# Mutating a nanobody against a bacterial glutaredoxin family protein

The target was a bacterial protein of the glutaredoxin family, or possibly one domain of it. Its site centered on a strand and the loop that follows, flanked by helical residues, and offered acidic, histidine and hydrophobic side chains.

Target sequence: MQLSFYYREECHLCDAMRKALVAFNRKKQPISWCEIDIDRSIELIRQYDVQVPVLRMGEEEICHHFFDEKSLLTALK

The binder was a nanobody (VHH) of 115 residues.

Starting design: QVQLQESGGGLVQPGGSLRLSCAASGSTIEDYNVGWYRQPPGKQREWVATINGNGQTVYADSVKGRFAISRDNAKNTVYLQMNDLKPEDTAVYYCNAYVYRDRSWGQGTQVTVSS

Here is the predicted structure of the unmutated complex.
């Protein structure tokens, strides 16, 4: 099961969620994730433009816009 | 499963105000990430504002300073106060509620700002 972080450049919410993921990895539980710039493809823009930042695990969204630690912990159990 | 019903749309003159309501039933909305989205005529849906369970808010640049999102957990309802309305705010407005593994959309309410 792989974590995917969907983001866009020049996006303050995206920067905040990334910082939260880094802090979670250091201080709470080791995790790894792929970072996916949605502006690389039209299909990613269509899917994620209104929702970035988005954190997913496989086919399931964990959270969007705001980092949700409780949901991530539930998904990782 | 949470169910959502928008209300409060209508016809308003430029510079006017409307308050939209997103009433939830079937489950308490207290912990949900709730967002307002809009679809202007002939255009793709766009994000407007979001409020999370902790009361943090974020707004699209186009509405900052004019719109305010809020929640009333006692009434299981999220509001969008829209001030200084402009013709470009004309759209069907939708609310969305999301928590891990539970997503719901309302059916939408029409807002028309005539010049």

Numbering runs sequentially along each chain, without an antibody scheme. All structures here were computed models, and all binding outcomes were predictions drawn from them, not measurements. Each trial mutated the running best, initially the starting design, and was compared with it.

## The CDRs along the target's strand and loop

In trial 1, Asn52Ser sent predicted binding sharply down. Asn52, in the binder's CDR2, had packed against target Phe66. Serine is shorter and may have covered that ring less well, but the variant had no reliable placement in which to check this.

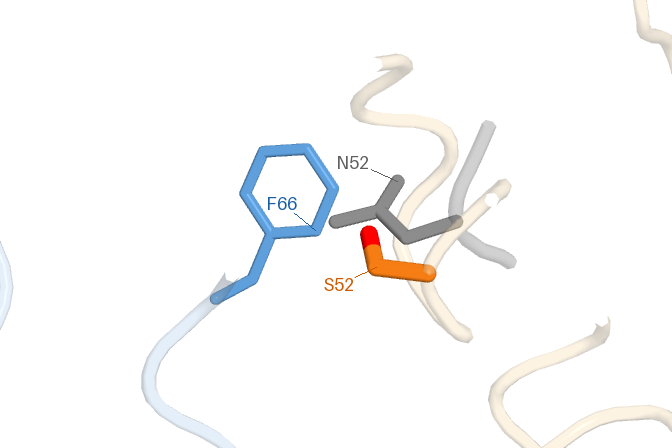
Asn52Ser beside target Phe66, with the old side chain gray, the new one orange and target residues blue. In every panel, a dashed line is a polar contact in that particular model; a bond that most other predictions lack is treated as absent in the text.

Trial 2, Tyr98Arg, was a heavy loser for predicted binding. In CDR3, Tyr98 had hydrogen-bonded to the backbone of target Glu61 and packed against target Glu61 and His64. Arginine might seem suited to a nearby glutamate, yet no dependable complex emerged, suggesting that charge could not replace the ring.

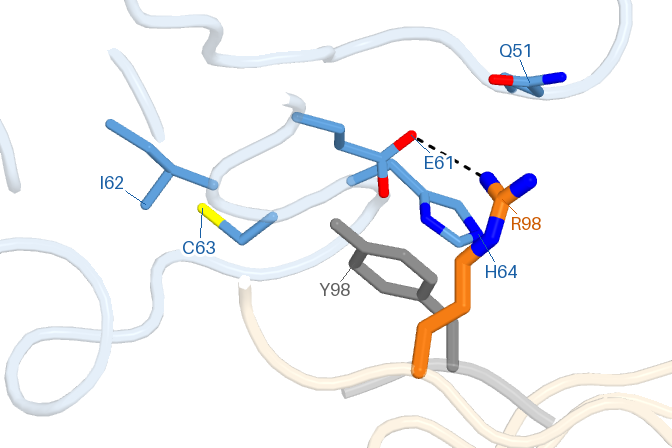
Tyr98Arg with target Gln51 and Glu61 through His64.

Asn33Leu, in trial 3, pushed predicted binding essentially nowhere. Asn33, in CDR1, had formed a hydrogen bond to the backbone of target His64. Leucine's side chain cannot do that, and it lay against target Leu13 and His65 in a different pose. Hydrophobic contact may have offset the lost bond, but the binder's shift blurred the comparison. Asn33 was retained.

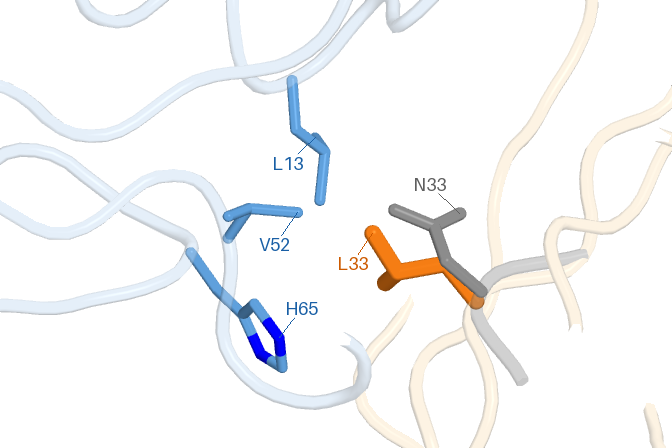
Asn33Leu with target Leu13, Val52 and His65, the old binder laid onto the new pose.

Incorporating Tyr98Trp in trial 4 greatly reduced expected affinity. Tryptophan kept the position aromatic, but the binder could no longer be placed with confidence. Its larger double ring perhaps did not fit where tyrosine had rested on target Glu61 and His64.

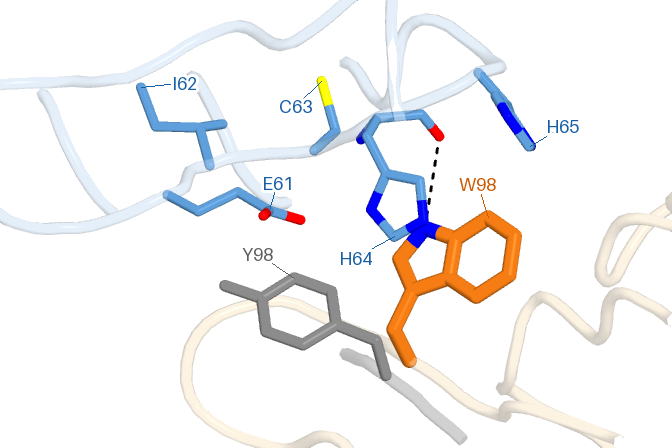
Tyr98Trp with target Glu61 through His65.

Asn52Tyr, placed in the running best for trial 5, shifted predicted binding very unfavorably. Tyrosine could in principle stack with target Phe66, but the modeled arrangement was too uncertain to read. With both smaller and larger replacements faring badly, asparagine's size and polar groups seemed well matched to this spot.

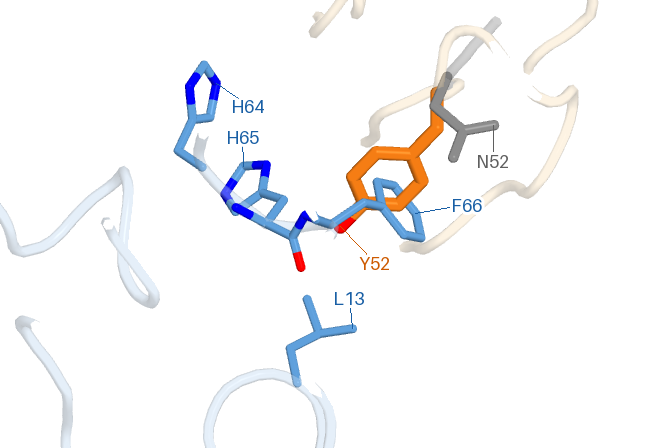
Asn52Tyr laid onto the earlier design's pose, with target Leu13, His64, His65 and Phe66.

Trial 6 combined Asn33His and Gln56Asn, and the predicted verdict was a much worse binder. The first mutation put a ring where asparagine had bonded to the backbone of target His64. The second shortened a CDR2 side chain that had touched target Phe66. No trustworthy pose resulted, and neither mutation could be blamed individually.

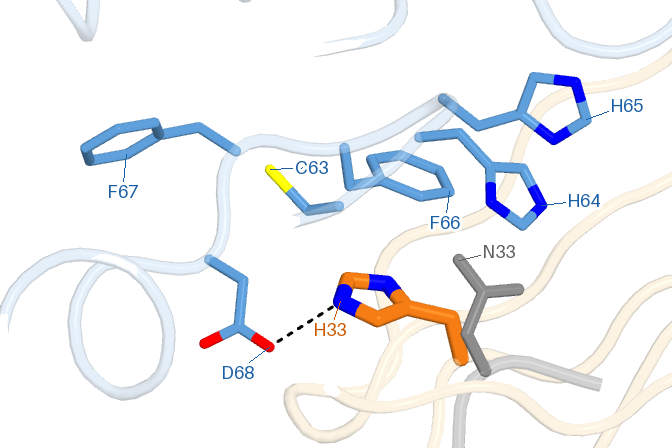
Asn33His with target Cys63 through Asp68.

## Around target Leu13, Phe66 and the glutamates

With Val58Ala in trial 7, predicted binding went up by a large margin. Val58, in CDR2, had packed against target Leu13 and Phe66, and alanine touched the same residues, so the contacts alone did not explain the gain. Possibly the branched valine had crowded this hydrophobic patch and a methyl group sat more comfortably. This variant became the running best.

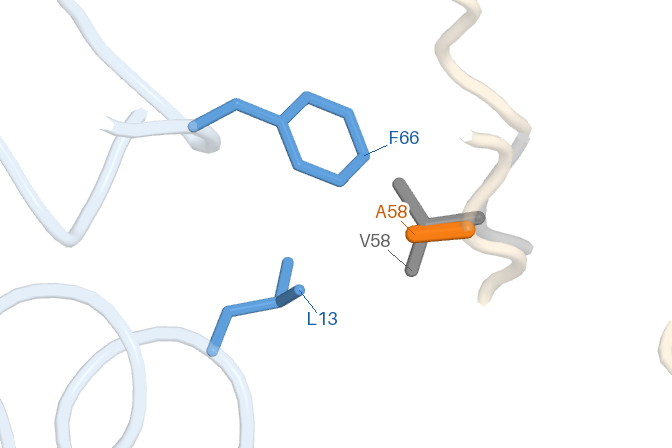
Val58Ala with target Leu13 and Phe66.

Trial 8, Tyr98Asn, was a plain loser in predicted binding. Asparagine still touched target His64 but gave up both the packing and the backbone hydrogen bond at target Glu61. Binder Tyr100 also lost its hydrogen bond to target Glu60 and its packing on Glu61. A new salt bridge between binder Asp31 and target Lys70 apparently could not make up for the looser CDR3 contacts.

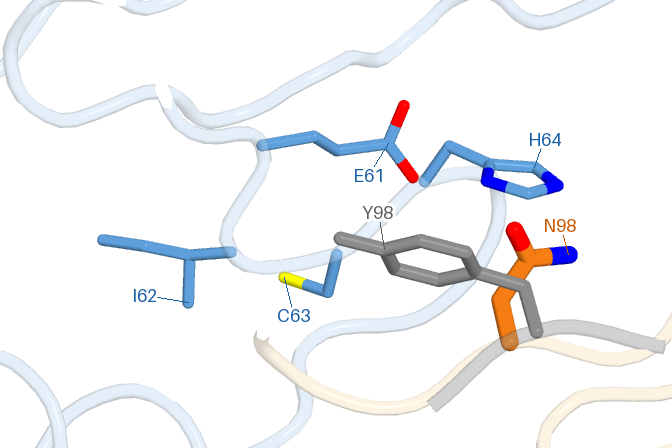
Tyr98Asn with target Glu61 through His64.

Together, Asn52Arg and Tyr98Ser pushed predicted binding far downward in trial 9. They put a long, charged side chain at the contact with target Phe66 and removed the ring from target Glu61 and His64. The complex was poorly defined. Both positions had already been sensitive, so either mutation or both could have been responsible.

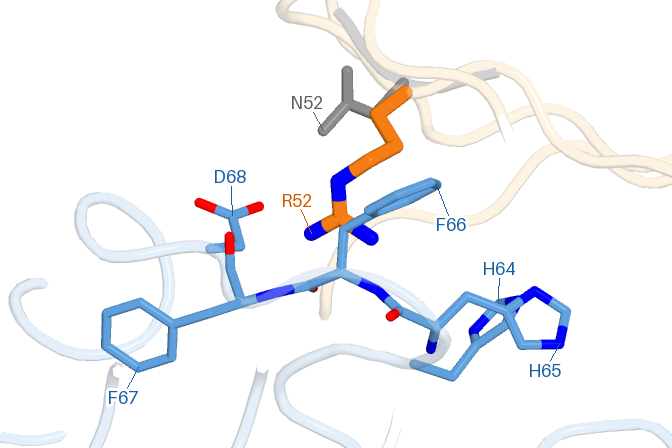
Asn52Arg laid onto the earlier design's pose, with target His64 through Asp68.

Incorporating Ala58Gly in trial 10 left expected affinity about the same. Glycine lost alanine's contact with target Leu13 and only grazed target Phe66. That this cost so little suggested that avoiding bulk mattered more here than the packing itself. Ala58 stayed in the running best.

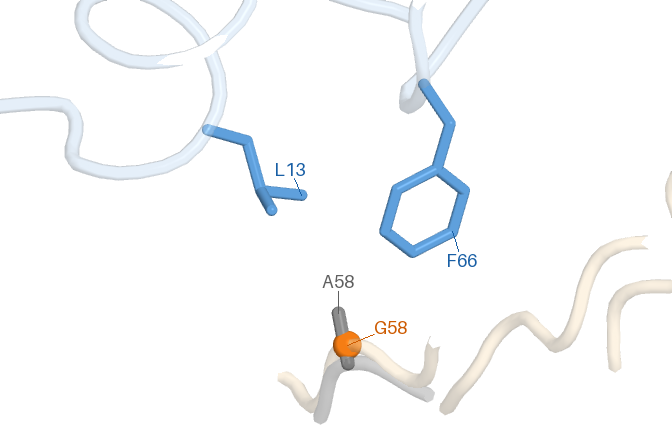
Ala58Gly with target Leu13 and Phe66.

Arg101Thr, introduced in trial 11, moved predicted binding strongly in the unfavorable direction. Arg101, in CDR3, had formed a salt bridge with target Glu60. Threonine has neither the charge nor the reach for that, and the binder found no convincing position. The ion pair was probably an important anchor, though no other replacement tested the idea.

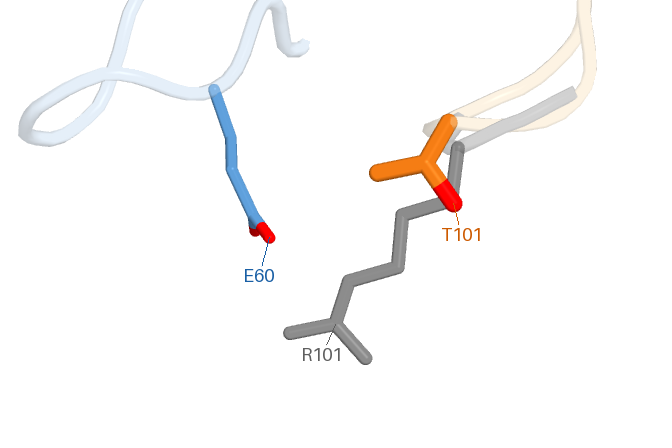
Arg101Thr laid onto the earlier design's pose, with target Glu60.

## CDR3 between the target's strand and helix

For trial 12, Tyr98Phe, the predicted verdict was a better binder. Removing the hydroxyl gave up the hydrogen bond to the backbone of target Glu61. The ring still packed against target Glu61 and His64 and now also met Ile62, while binder Tyr100 gained packing on target Glu60. The ring therefore seemed to be the valuable part of tyrosine, and may have settled better without the hydroxyl. Phe98 was carried forward.

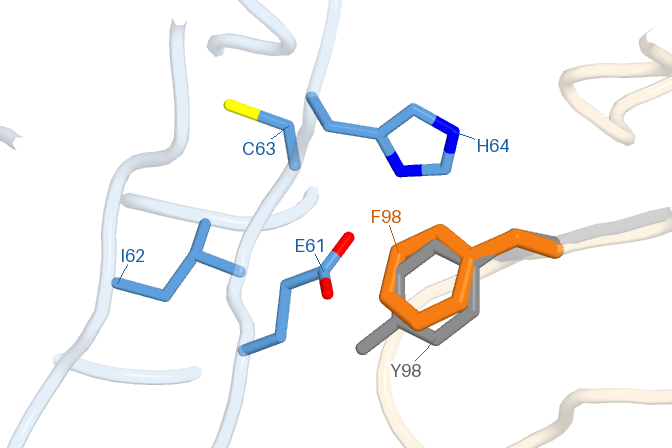
Tyr98Phe with target Glu61 through His64.

When trial 13 brought Val99Leu and Arg103Asn into CDR3, predicted binding went up. Val99 had only brushed target Ser71, and leucine lightly touched both Ser71 and Asp68. Asn103 made no lasting target contact, losing arginine's salt bridge with target Glu61, and binder Asn33 lost its bond to the backbone of target His64. These contacts did not account for the gain, and neither mutation was tested alone. Both entered the running best.

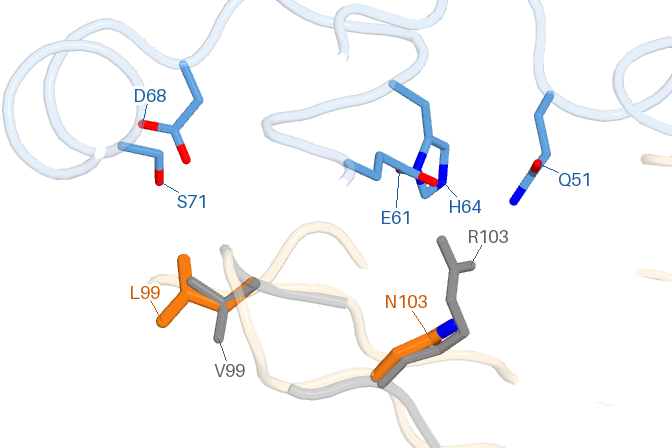
Val99Leu and Arg103Asn with target Gln51, Glu61, His64, Asp68 and Ser71.

## The hydrophobic patch and the CDR3 rings

Trial 14, Ala58Pro, was a major loser for predicted binding, although proline still packed against target Leu13 and Phe66. Binder Asn33 traded its existing hydrogen bond with target His64 for a backbone bond and packing on that residue. Binder Phe98 gained contact with target Cys63, and binder Thr50 stopped packing on target His65. These exchanges did not clearly explain the drop. Proline's added bulk and constrained backbone may have strained CDR2.

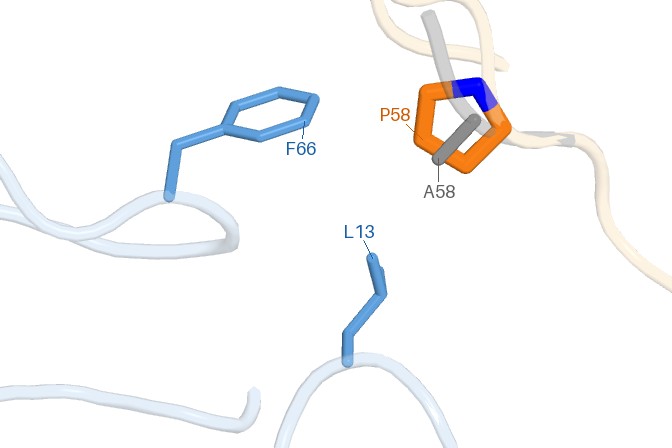
Ala58Pro with target Leu13 and Phe66.

Phe98Leu drove predicted binding steeply downward in trial 15. Phenylalanine had lain against target Glu61, Ile62 and His64, whereas the leucine variant had no well-defined pose. Hydrophobicity alone seemed insufficient, as a branched side chain cannot reproduce a flat aromatic face.

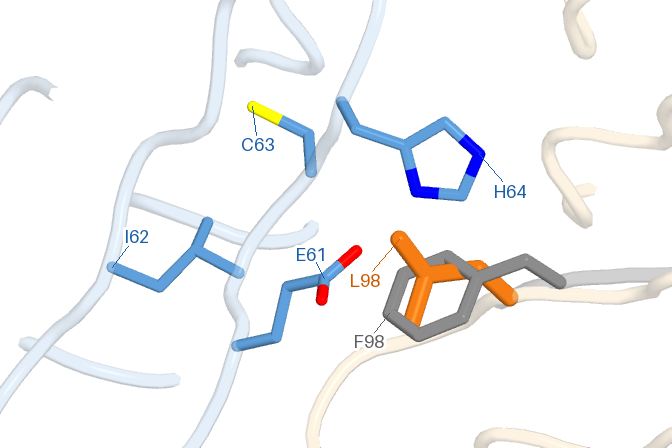
Phe98Leu with target Glu61 through His64.

Incorporating Phe98Arg in trial 16 cut expected affinity severely. The ring's contacts with target Glu61, Ile62 and His64 again gave way to an uncertain complex. Arginine had now fared badly here in two backgrounds, supporting the inference that shape counted for more than complementary charge.

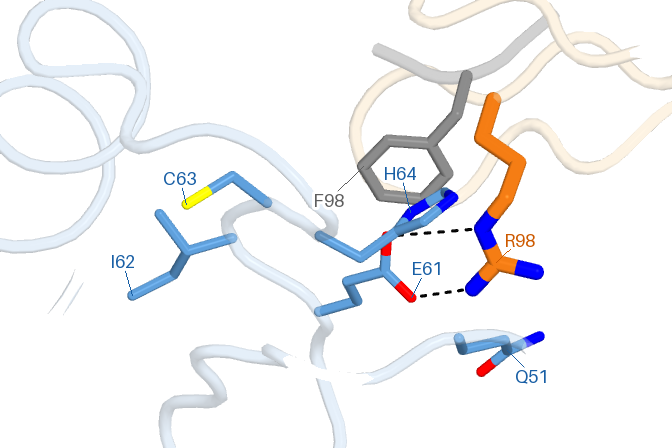
Phe98Arg with target Gln51 and Glu61 through His64.

Ala58Trp, placed in the running best for trial 17, shifted predicted binding very unfavorably. Alanine's packing on target Leu13 and Phe66 was replaced by no credible pose. Although tryptophan often suits hydrophobic surfaces, there was probably no room for it where even valine had done worse than alanine.

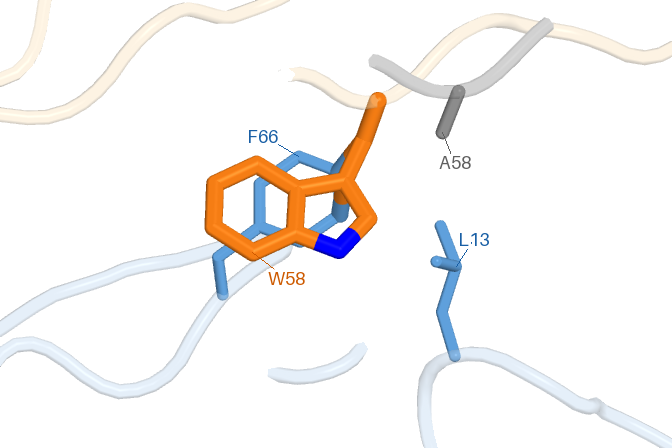
Ala58Trp with target Leu13 and Phe66.

For trial 18, Tyr100Arg, the predicted verdict was a worse binder. Tyr100 had hydrogen-bonded to target Glu60 and packed against target Glu60, Ile62, Ser71, Thr74 and Ala75. Arginine formed a salt bridge with Glu60 and kept that packing except at Ile62. The ring's hydrophobic contact was perhaps worth more than another charge beside binder Arg101, so tyrosine stayed.

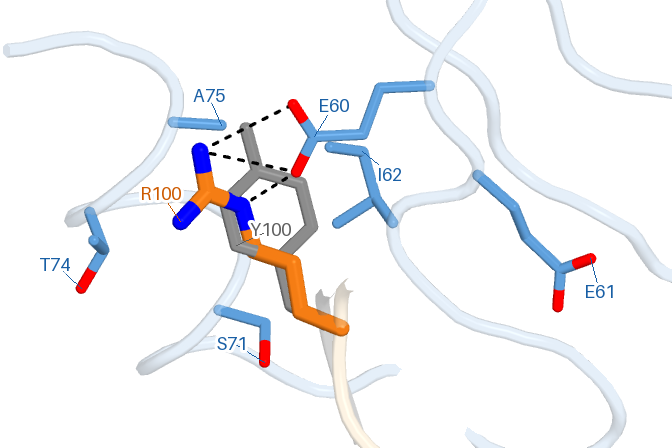
Tyr100Arg with target Glu60, Glu61, Ile62, Ser71, Thr74 and Ala75.

## What the target wants from a binder

The best design came from trial 13 and carried Val58Ala, Tyr98Phe, Val99Leu and Arg103Asn. It had a confidently modeled interface and was predicted to bind far better than the start.

Final design: QVQLQESGGGLVQPGGSLRLSCAASGSTIEDYNVGWYRQPPGKQREWVATINGNGQTAYADSVKGRFAISRDNAKNTVYLQMNDLKPEDTAVYYCNAFLYRDNSWGQGTQVTVSS

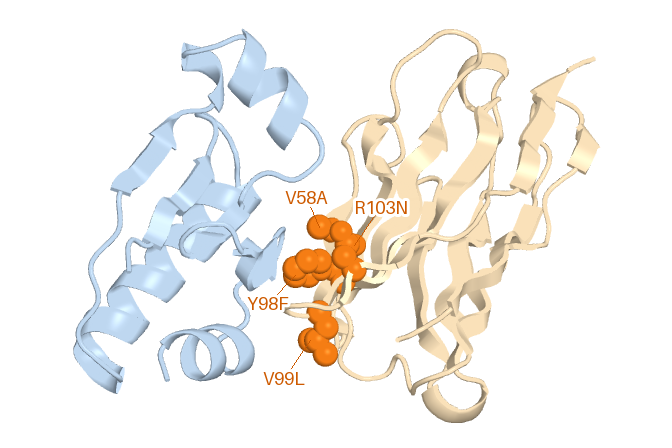
The whole final complex, with the target pale blue, the binder pale orange and side chains that differ from the start as orange spheres.

In CDR3, the predictions favored a six-membered aromatic ring at position 98, preferably phenylalanine, against target Glu61, Ile62 and His64. They also favored Tyr100 spanning the target's strand and helix, and Arg101 paired with target Glu60. The salt bridge from binder position 103 to target Glu61 appeared dispensable, at least alongside Leu99.

In CDR2, they favored alanine or glycine at position 58, facing target Leu13 and Phe66, and asparagine at 52 against Phe66. Binder Gln56 and Thr50 also touched Phe66, and Thr50 hydrogen-bonded to target His65. Binder Asn33 bonded to target His64, though leucine did about as well in another pose. In the framework, Tyr37 and Trp47 packed on target Val50, with Trp47 also meeting His65, but neither was tested.

The predictions argued against bulk or proline at binder position 58, serine or tyrosine at 52, tryptophan or nonaromatic side chains at 98, and threonine at 101. They also disfavored trading either CDR3 ring at 98 or 100 for arginine, even with the target's glutamates close by.